Q: How can a nanobody grip a surface where greasy side chains lie among charged ones, spread over helix, strand and loop? The site belongs to an acylphosphatase from Aquincola.

Target: MMMNLAAPVRPTPVLDDPPEHWCARVRGHLHGTGYCDACVQTARRIGLAGWARNRKDGSVEVALHGSVAQLLEMRRWLADGPALAEVRSIEWRQVSCTASTSSRFERRLMV

Starting nanobody, numbered sequentially rather than by an antibody scheme: QVQLAETGGGLVQPGGARTLSCAASESISSMAAMGWYRQAPGKPRELVAEILSGGKTFYGDSLKGRFTISRDNAANTVNLQMNNLAPEDTALYYCNAYLFRRGGLYRYWGQGTQVTVSS

Structure prediction before any mutation:
């Protein structure tokens, strides 16, 4: 393919980026598989702040706050989940900086 | 340095379809992730779609399942198929990539391609 490539876009090392806030809505066969608890455990191991909860419609809702590298690692996990889970889709959105100042990751009650 | 070049933008009628392509100057198989963002005038840049090195995909929550991201390893492109386009999809669409280098993870951006949805 012959392309008229533009001037190089300057690389941005993510180590210096400010933390980002993201929300995810995970859909599929998730309830009864341990997905939400495994999500909390994984986010804590990675060092992310935020929360996860089951929704009555069967989806899992996740709020994440952390570095770009932590968030990339978490996205890889979210797509797979624990062995019994079947992730069908993930909607993903960056949110404004109004997230909790807590460094903890918690499980919230189902809504 | 990784160079990303978007093509496929232009004028399209409501309800129409369009495929954007992002050509990379290095093998897309070496990228940790690649994706598409968009920015409409007066709005912040937002995620449209992302594909991870393992093939898993993520989509922005405003797309209502109308967009599909894929890799074409033979062409060394990441493509965004957009269906049932509406005026709210009018934006400058940017390709991005994440790549591990010495010194950690780096993020690269293309210069963008304009998609305009109007009658």
């Amino acid at each position: 393919m012959m392309m008229n490539l533009a001037a190089p876009v300057r690389p941005t090392p993510v180590l210096d980026d400010p933390p980002e806030h993201w929300c995810a809505r995970v859909r599929g066969h998730l309830h009864g598989t341990g997905y939400c608890d495994a999500c909390v455990q994984t986010a804590r191991r990675i060092g992310l702040a935020g929360w996860a909860r089951n929704r009555k419609d069967g989806s899992v809702e996740v709020a994440l706050h952390g570095s770009v590298a932590q968030l990339l690692e978490m996205r890889r996990w979210l797509a797979d989940g624990p062995a019994l889970a079947e992730v069908r889709s993930i909607e993903w959105r960056q949110v404004s900086c109004t997230a909790s100042t807590s460094s903890r990751f918690e499980r919230r009650l189902m809504v | 340095q990784v160079q990303l070049a978007e093509t496929g933008g232009g004028l399209v009628q409501p309800g129409g379809a369009r495929t954007l392509s992002c050509a990379a100057s290095e093998s897309i198989s070496s990228m940790a992730a690649m994706g598409w963002y968009r920015q409409a005038p007066g709005k912040p840049r937002e995620l449209v779609a992302e594909i991870l090195s393992g093939g898993k995909t993520f989509y922005g929550d405003s797309l209502k399942g109308r967009f599909t991201i894929s890799r074409d390893n033979a062409a060394n492109t990441v493509n965004l198929q957009m269906n049932n386009l509406a005026p709210e999809d009018t934006a400058l669409y940017y390709c991005n990539a994440y790549l591990f280098r010495r010194g950690g993870l780096y993020r690269y951006w293309g210069q963008g391609t304009q998609v305009t949805v109007s009658s």

A: It has to cover nonpolar patches while giving nearby charges suitable partners. The target offers a helical face from V68 to D80, strands bearing E20, W22 and I90 to R93, and a loop including P11 to V14. Every structure and verdict here is a computed prediction, with nothing measured at the bench. Each mutant is compared with the parent sequence, meaning the best design so far.

Q: What does L105I do? In the nanobody's CDR3, L105 touches the target's V14, A69 and L72 and makes a backbone hydrogen bond with V14.

A: The mutant is far inferior by the score, and no reliable complex is predicted. Isoleucine is just as greasy as leucine, so shape may matter between the target's loop and helix.

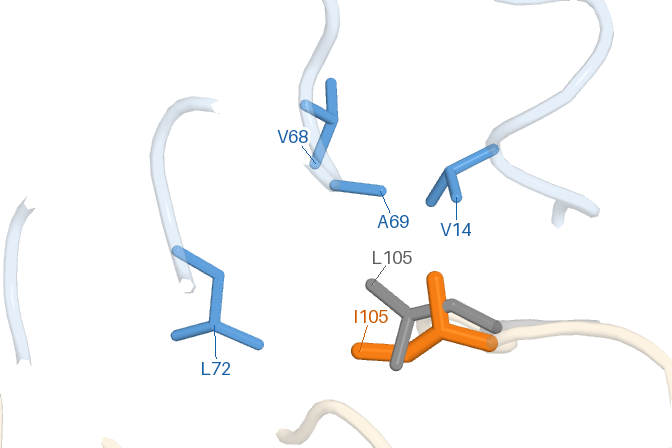
L105I near V14, V68, A69 and L72, with the old side chain gray, the new one orange and target residues blue. Dashes in these pictures mark polar contacts in a single prediction; the text goes by what most predictions agree on, which may be fewer bonds.

Q: And L52Y? This CDR2 leucine rests against the target's R75 and R76.

A: By the score it is much inferior. The nanobody has no dependable placement, perhaps because a long aromatic ring cannot fit where leucine meets the arginine stems.

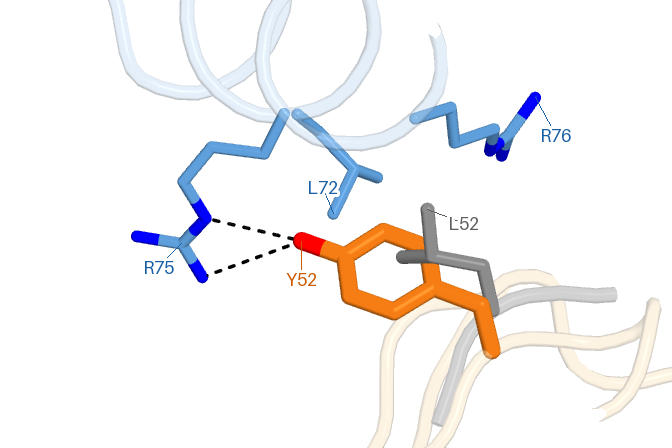
L52Y beside the target's L72, R75 and R76.

Q: Y108 in CDR3 lies against the target's P11. How does Y108K fare?

A: It comes out far inferior, with the binding arrangement uncertain. Aromatic rings stack well on proline, and a flexible, charged lysine is probably a poor substitute.

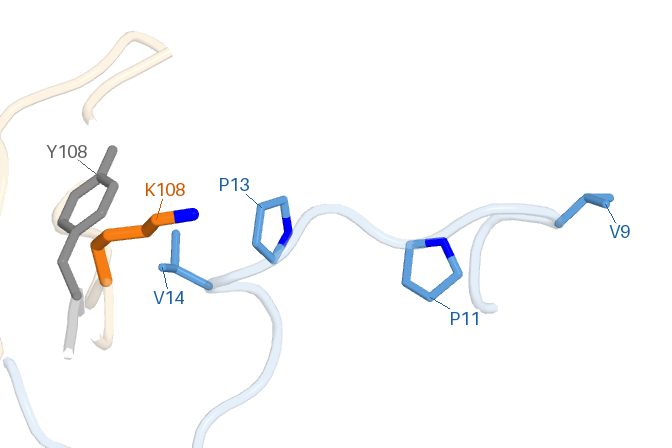
Y108K with the target's V9, P11, P13 and V14.

Q: What about R107F? This CDR3 arginine forms a salt bridge with the target's E20, touches V14 and hydrogen-bonds to T12 backbone to backbone.

A: The score marks it as greatly inferior, and no trustworthy structure emerges. Phenylalanine cannot pair with E20, which likely accounts for part of the loss.

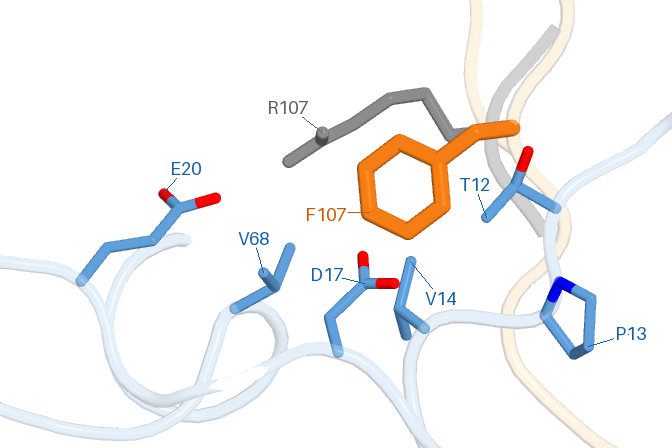
R107F near the target's T12, V14, D17 and E20.

Q: L99, also in CDR3, has no consistent contact with the target. What happens with L99R?

A: The two sequences are about level. Arginine finds no lasting partner either, though the nanobody's Y37 now meets the target's W22. A side chain outside the interface plausibly has more freedom. The parent sequence keeps L99.

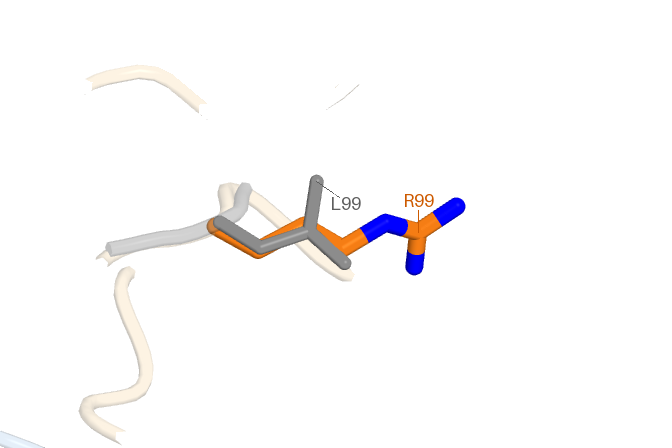
L99R, with no target residue near enough to draw.

Q: How about Y106R, where the CDR3 tyrosine touches the target's P13?

A: This mutant is inferior by a wide margin and cannot be placed with confidence. The proline-rich loop may suit a flat ring better than a positive charge.

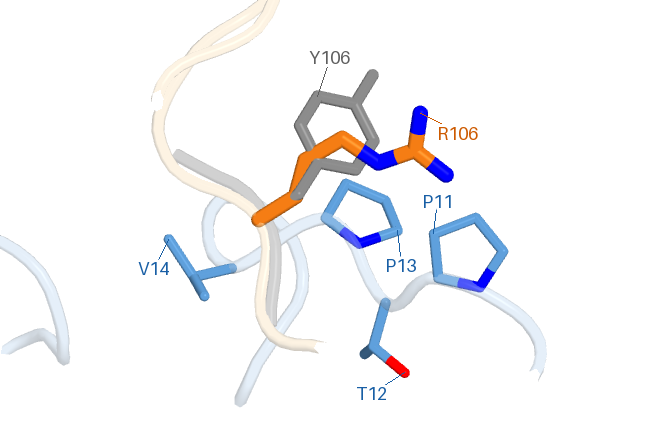
Y106R alongside target residues P11 to V14.

Q: What does L105F do to the leucine's site among the target's V14, A69 and L72?

A: It is inferior by the score. Phenylalanine keeps those contacts and the V14 backbone bond, but the nanobody's Q1 leaves the target's P11, and its Y59 loses a backbone bond to I90. The larger ring may nudge the whole nanobody out of position.

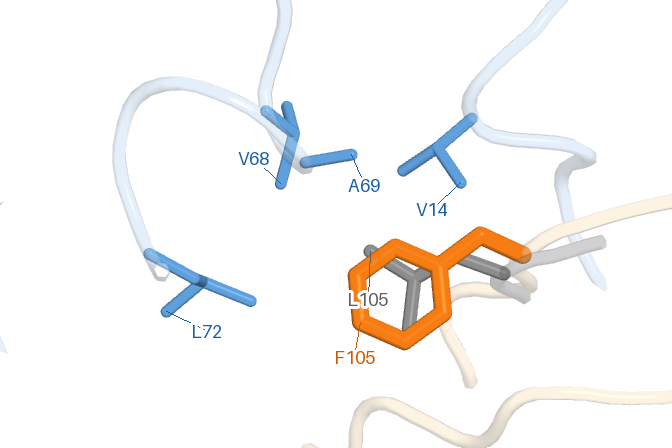
L105F among the target's V14, V68, A69 and L72.

Q: G54 in CDR2 makes no stable contact with the target. What comes of G54K?

A: The mutant is superior by the score and becomes the parent sequence. Lysine also stays clear of the target. The nanobody's Y37 gains contact with the target's W22, but that happens with L99R too, without benefit, so the contacts leave this improvement unexplained.

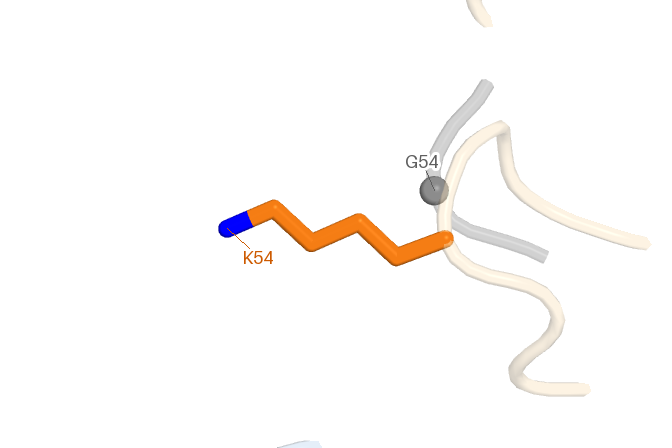
G54K, with no target residue within drawing range.

Q: With K54 in place, how does L105F fare? The leucine still touches the target's V14, A69 and L72 and bonds to the V14 backbone.

A: Here it is far inferior, and the prediction yields no credible complex. Crowding by the ring remains a reasonable guess.

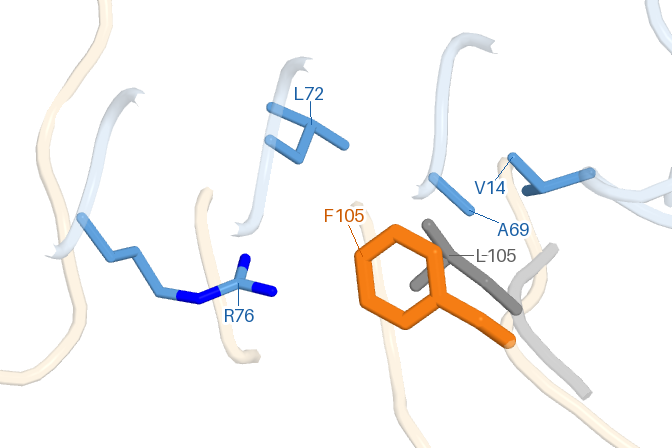
L105F with the target's V14, A69, L72 and R76.

Q: And G55D, at another CDR2 glycine without a regular target contact?

A: By the score this one is superior, so D55 joins K54 in the parent sequence. The aspartate has no steady target partner, but the nanobody's E50 and L52 gain close contact with the target's R75, and its Y98 with V14. The effect may be indirect, through the shape of CDR2.

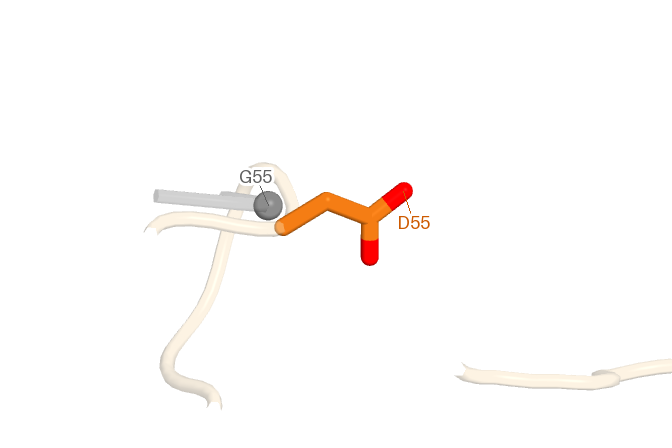
G55D, with no target residue close enough to show.

Q: What about L52I, given that this leucine leans on the target's R75 and R76?

A: It proves inferior. Isoleucine keeps both contacts and adds the target's L72, yet the nanobody's E50 loses its close packing with R75. Taken with L52Y, this suggests that leucine's particular shape suits the spot.

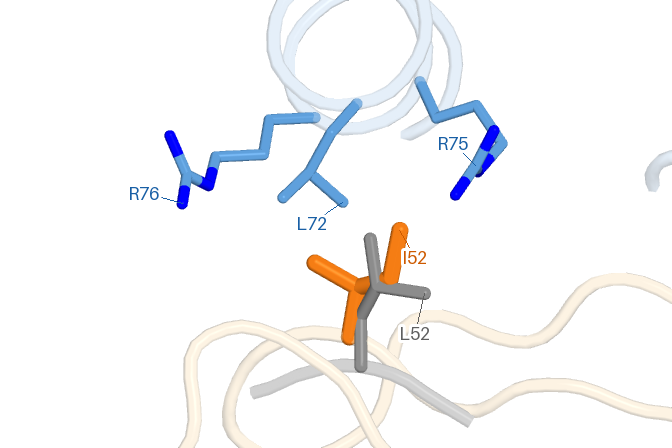
L52I next to the target's L72, R75 and R76.

Q: Y98 in CDR3 covers the target's V14 and V68. What does Y98I do?

A: The score puts it far inferior to the parent sequence. Isoleucine reaches only V68. The nanobody's R107 also loses the target's V14, F58 loses A79, and E50 fits less closely against R75. The broad ring probably bridges loop and helix in a way a shorter side chain cannot.

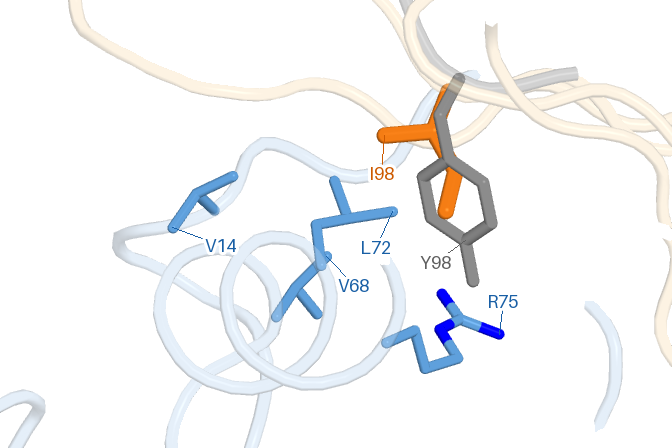
Y98I with the target's V14, V68, L72 and R75.

Q: How does F58L fare? This CDR2 ring touches the target's R75, A79, I90 and W92.

A: It is superior by the score, and L58 is carried forward. Leucine retains all but A79, and the nanobody settles a little differently. Its A32 backbone gains a hydrogen bond to the target's R76, while Q1 leaves P11, L52 leaves R75 and Y98 leaves V14. A smaller nonpolar group may sit more easily between helix and strand.

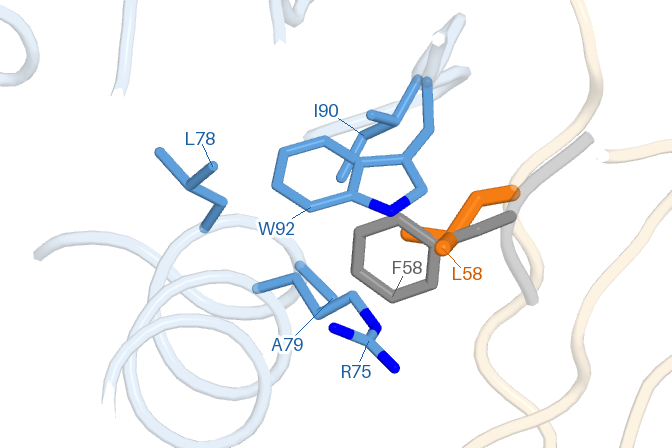
F58L amid the target's R75, L78, A79, I90 and W92.

Q: In this parent sequence L105 touches the target's V14, A69 and L72 without the backbone bond. What does L105F do now?

A: The result is far inferior. The ring trades V14 for V68 while keeping A69 and L72, and the nanobody's D61 gains a backbone bond with the target's W92. Phenylalanine seems to fit poorly here on all three backgrounds.

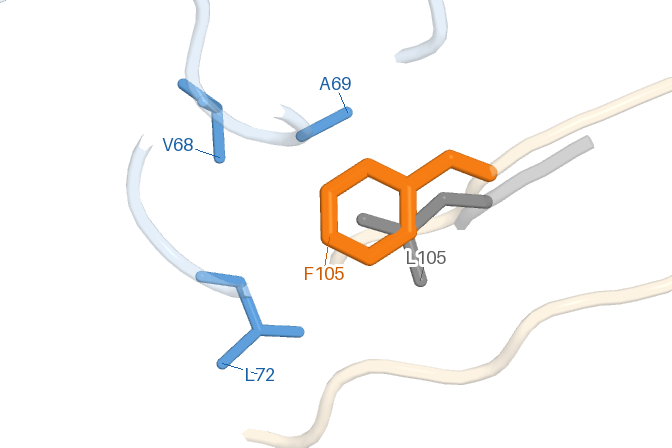
L105F near the target's V68, A69 and L72, with the old binder overlaid on the new pose.

Q: What if L105R puts arginine against those same target residues, V14, A69 and L72?

A: That mutant is heavily inferior by the score, with no convincing docked arrangement. Burying a charge among nonpolar side chains is probably costly.

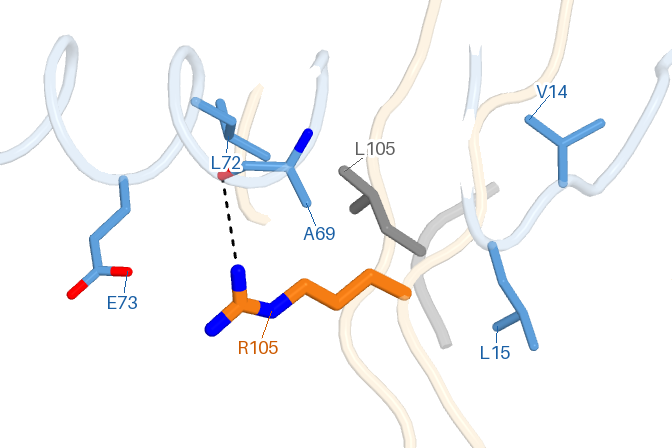
L105R with the target's V14, L15, A69, L72 and E73.

Q: Y59 in CDR2 forms backbone hydrogen bonds with the target's I90 and W92. What about Y59D?

A: It ranks as inferior. Both bonds survive, and the nanobody's Q1 regains the target's P11, so the contacts do not explain the drop. Aspartate generally favors strand structure less than tyrosine does, which may contribute.

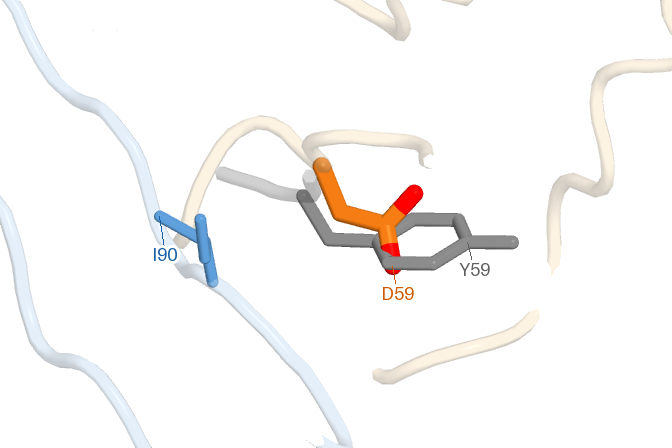
Y59D beside the target's I90.

Q: And L105V, shortening the side chain that meets the target's V14, A69 and L72?

A: The score finds it roughly equal, and the parent sequence keeps leucine. Valine holds all three contacts and restores the V14 backbone bond. The nanobody's F100 gains the target's L72, while Y98 loses V68 and Y106 loses P11. A compact nonpolar group apparently suffices. Valine branches near the backbone as isoleucine does, so branching alone cannot explain L105I, which also has a different parent sequence.

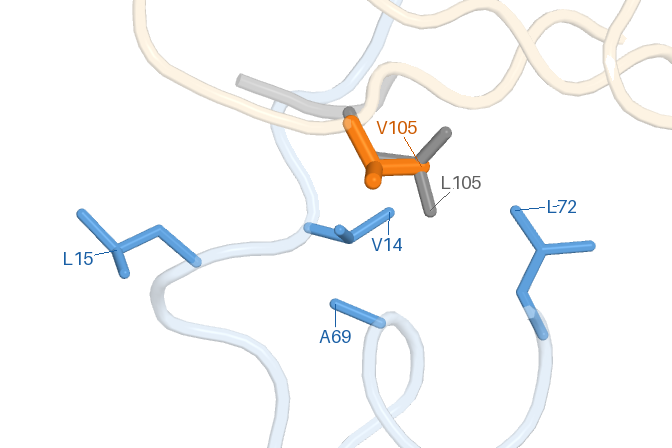
L105V among the target's V14, L15, A69 and L72.

Q: How does L105K fare in the leucine's place beside the target's V14, A69 and L72?

A: By the score it is far inferior. Lysine touches V14 and bonds to its backbone but loses A69 and L72. The nanobody moves somewhat, and its Y106 leaves the target's P11. As with arginine, the charge seems unsuited to this greasy patch.

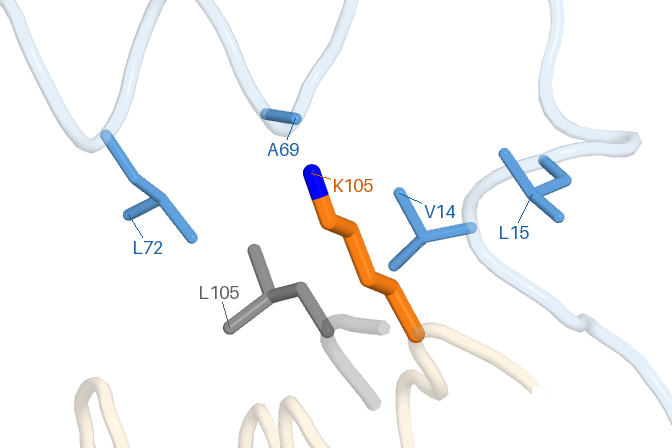
L105K near the target's V14, L15, A69 and L72.

Q: E50 in CDR2 makes a salt bridge with the target's R75. What does E50F do?

A: The mutant is markedly inferior. The nanobody docks in a different way, with the phenylalanine against the target's V68. The lost charge pair probably helps set the orientation, though the added bulk could matter too.

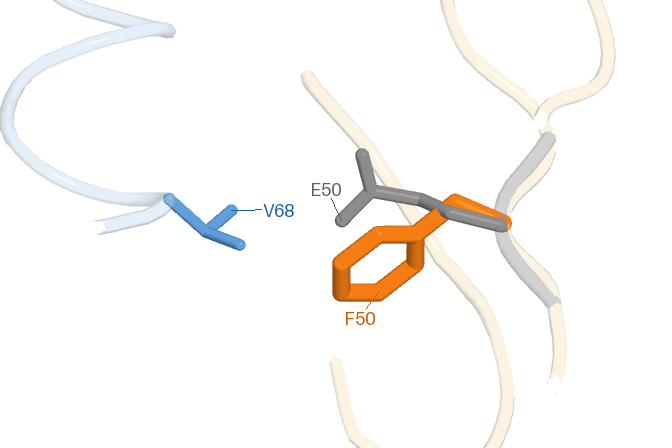
E50F and the target's V68, with the old binder overlaid on the new pose.

Q: Which design is best overall?

A: The one carrying G54K, G55D and F58L. It is far superior to the start by the score, and its interface is predicted with confidence, though whether it really binds is unknown.

Its sequence: QVQLAETGGGLVQPGGARTLSCAASESISSMAAMGWYRQAPGKPRELVAEILSKDKTLYGDSLKGRFTISRDNAANTVNLQMNNLAPEDTALYYCNAYLFRRGGLYRYWGQGTQVTVSS

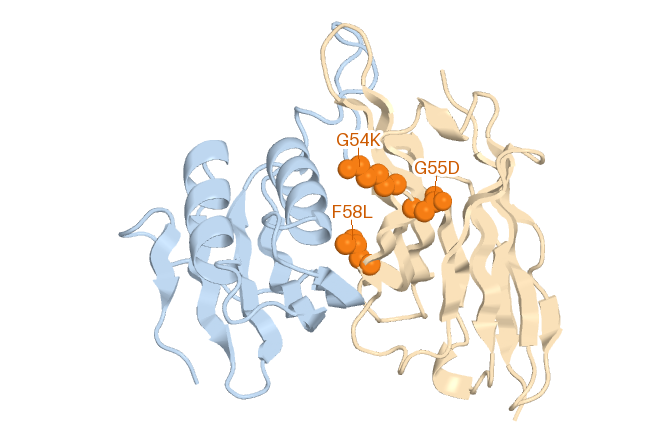
The whole final complex, with the target pale blue, the nanobody pale orange and the side chains that differ from the start as orange spheres.

Q: What does this target want from a binder?

A: The predictions favor compact nonpolar side chains against its helix: leucine or valine at nanobody position 105 for the target's V14, A69 and L72, leucine at 52 for R76, and leucine at 58 for R75, I90 and W92. They favor tyrosine at 98, which ends up against the target's V68 and L72, and at 106 and 108, near the proline-rich loop.

The modelled charge pairs join the nanobody's E50 to the target's R75, R107 to D17 and E20, and D61 to R93. Along the strands, the nanobody's Y59 bonds to the backbone of I90 and W92, and its L47 covers W22 and W92, although L47 and D61 are never varied. Away from direct contact, lysine at 54 and aspartate at 55 are preferred to glycine.

The predictions argue against a ring or a positive charge at 105, tyrosine at 52, isoleucine at 52, 98 or 105, and charged replacements for the tyrosines at 59, 106 and 108. They also argue against trading the salt bridges at 50 and 107 for phenylalanine.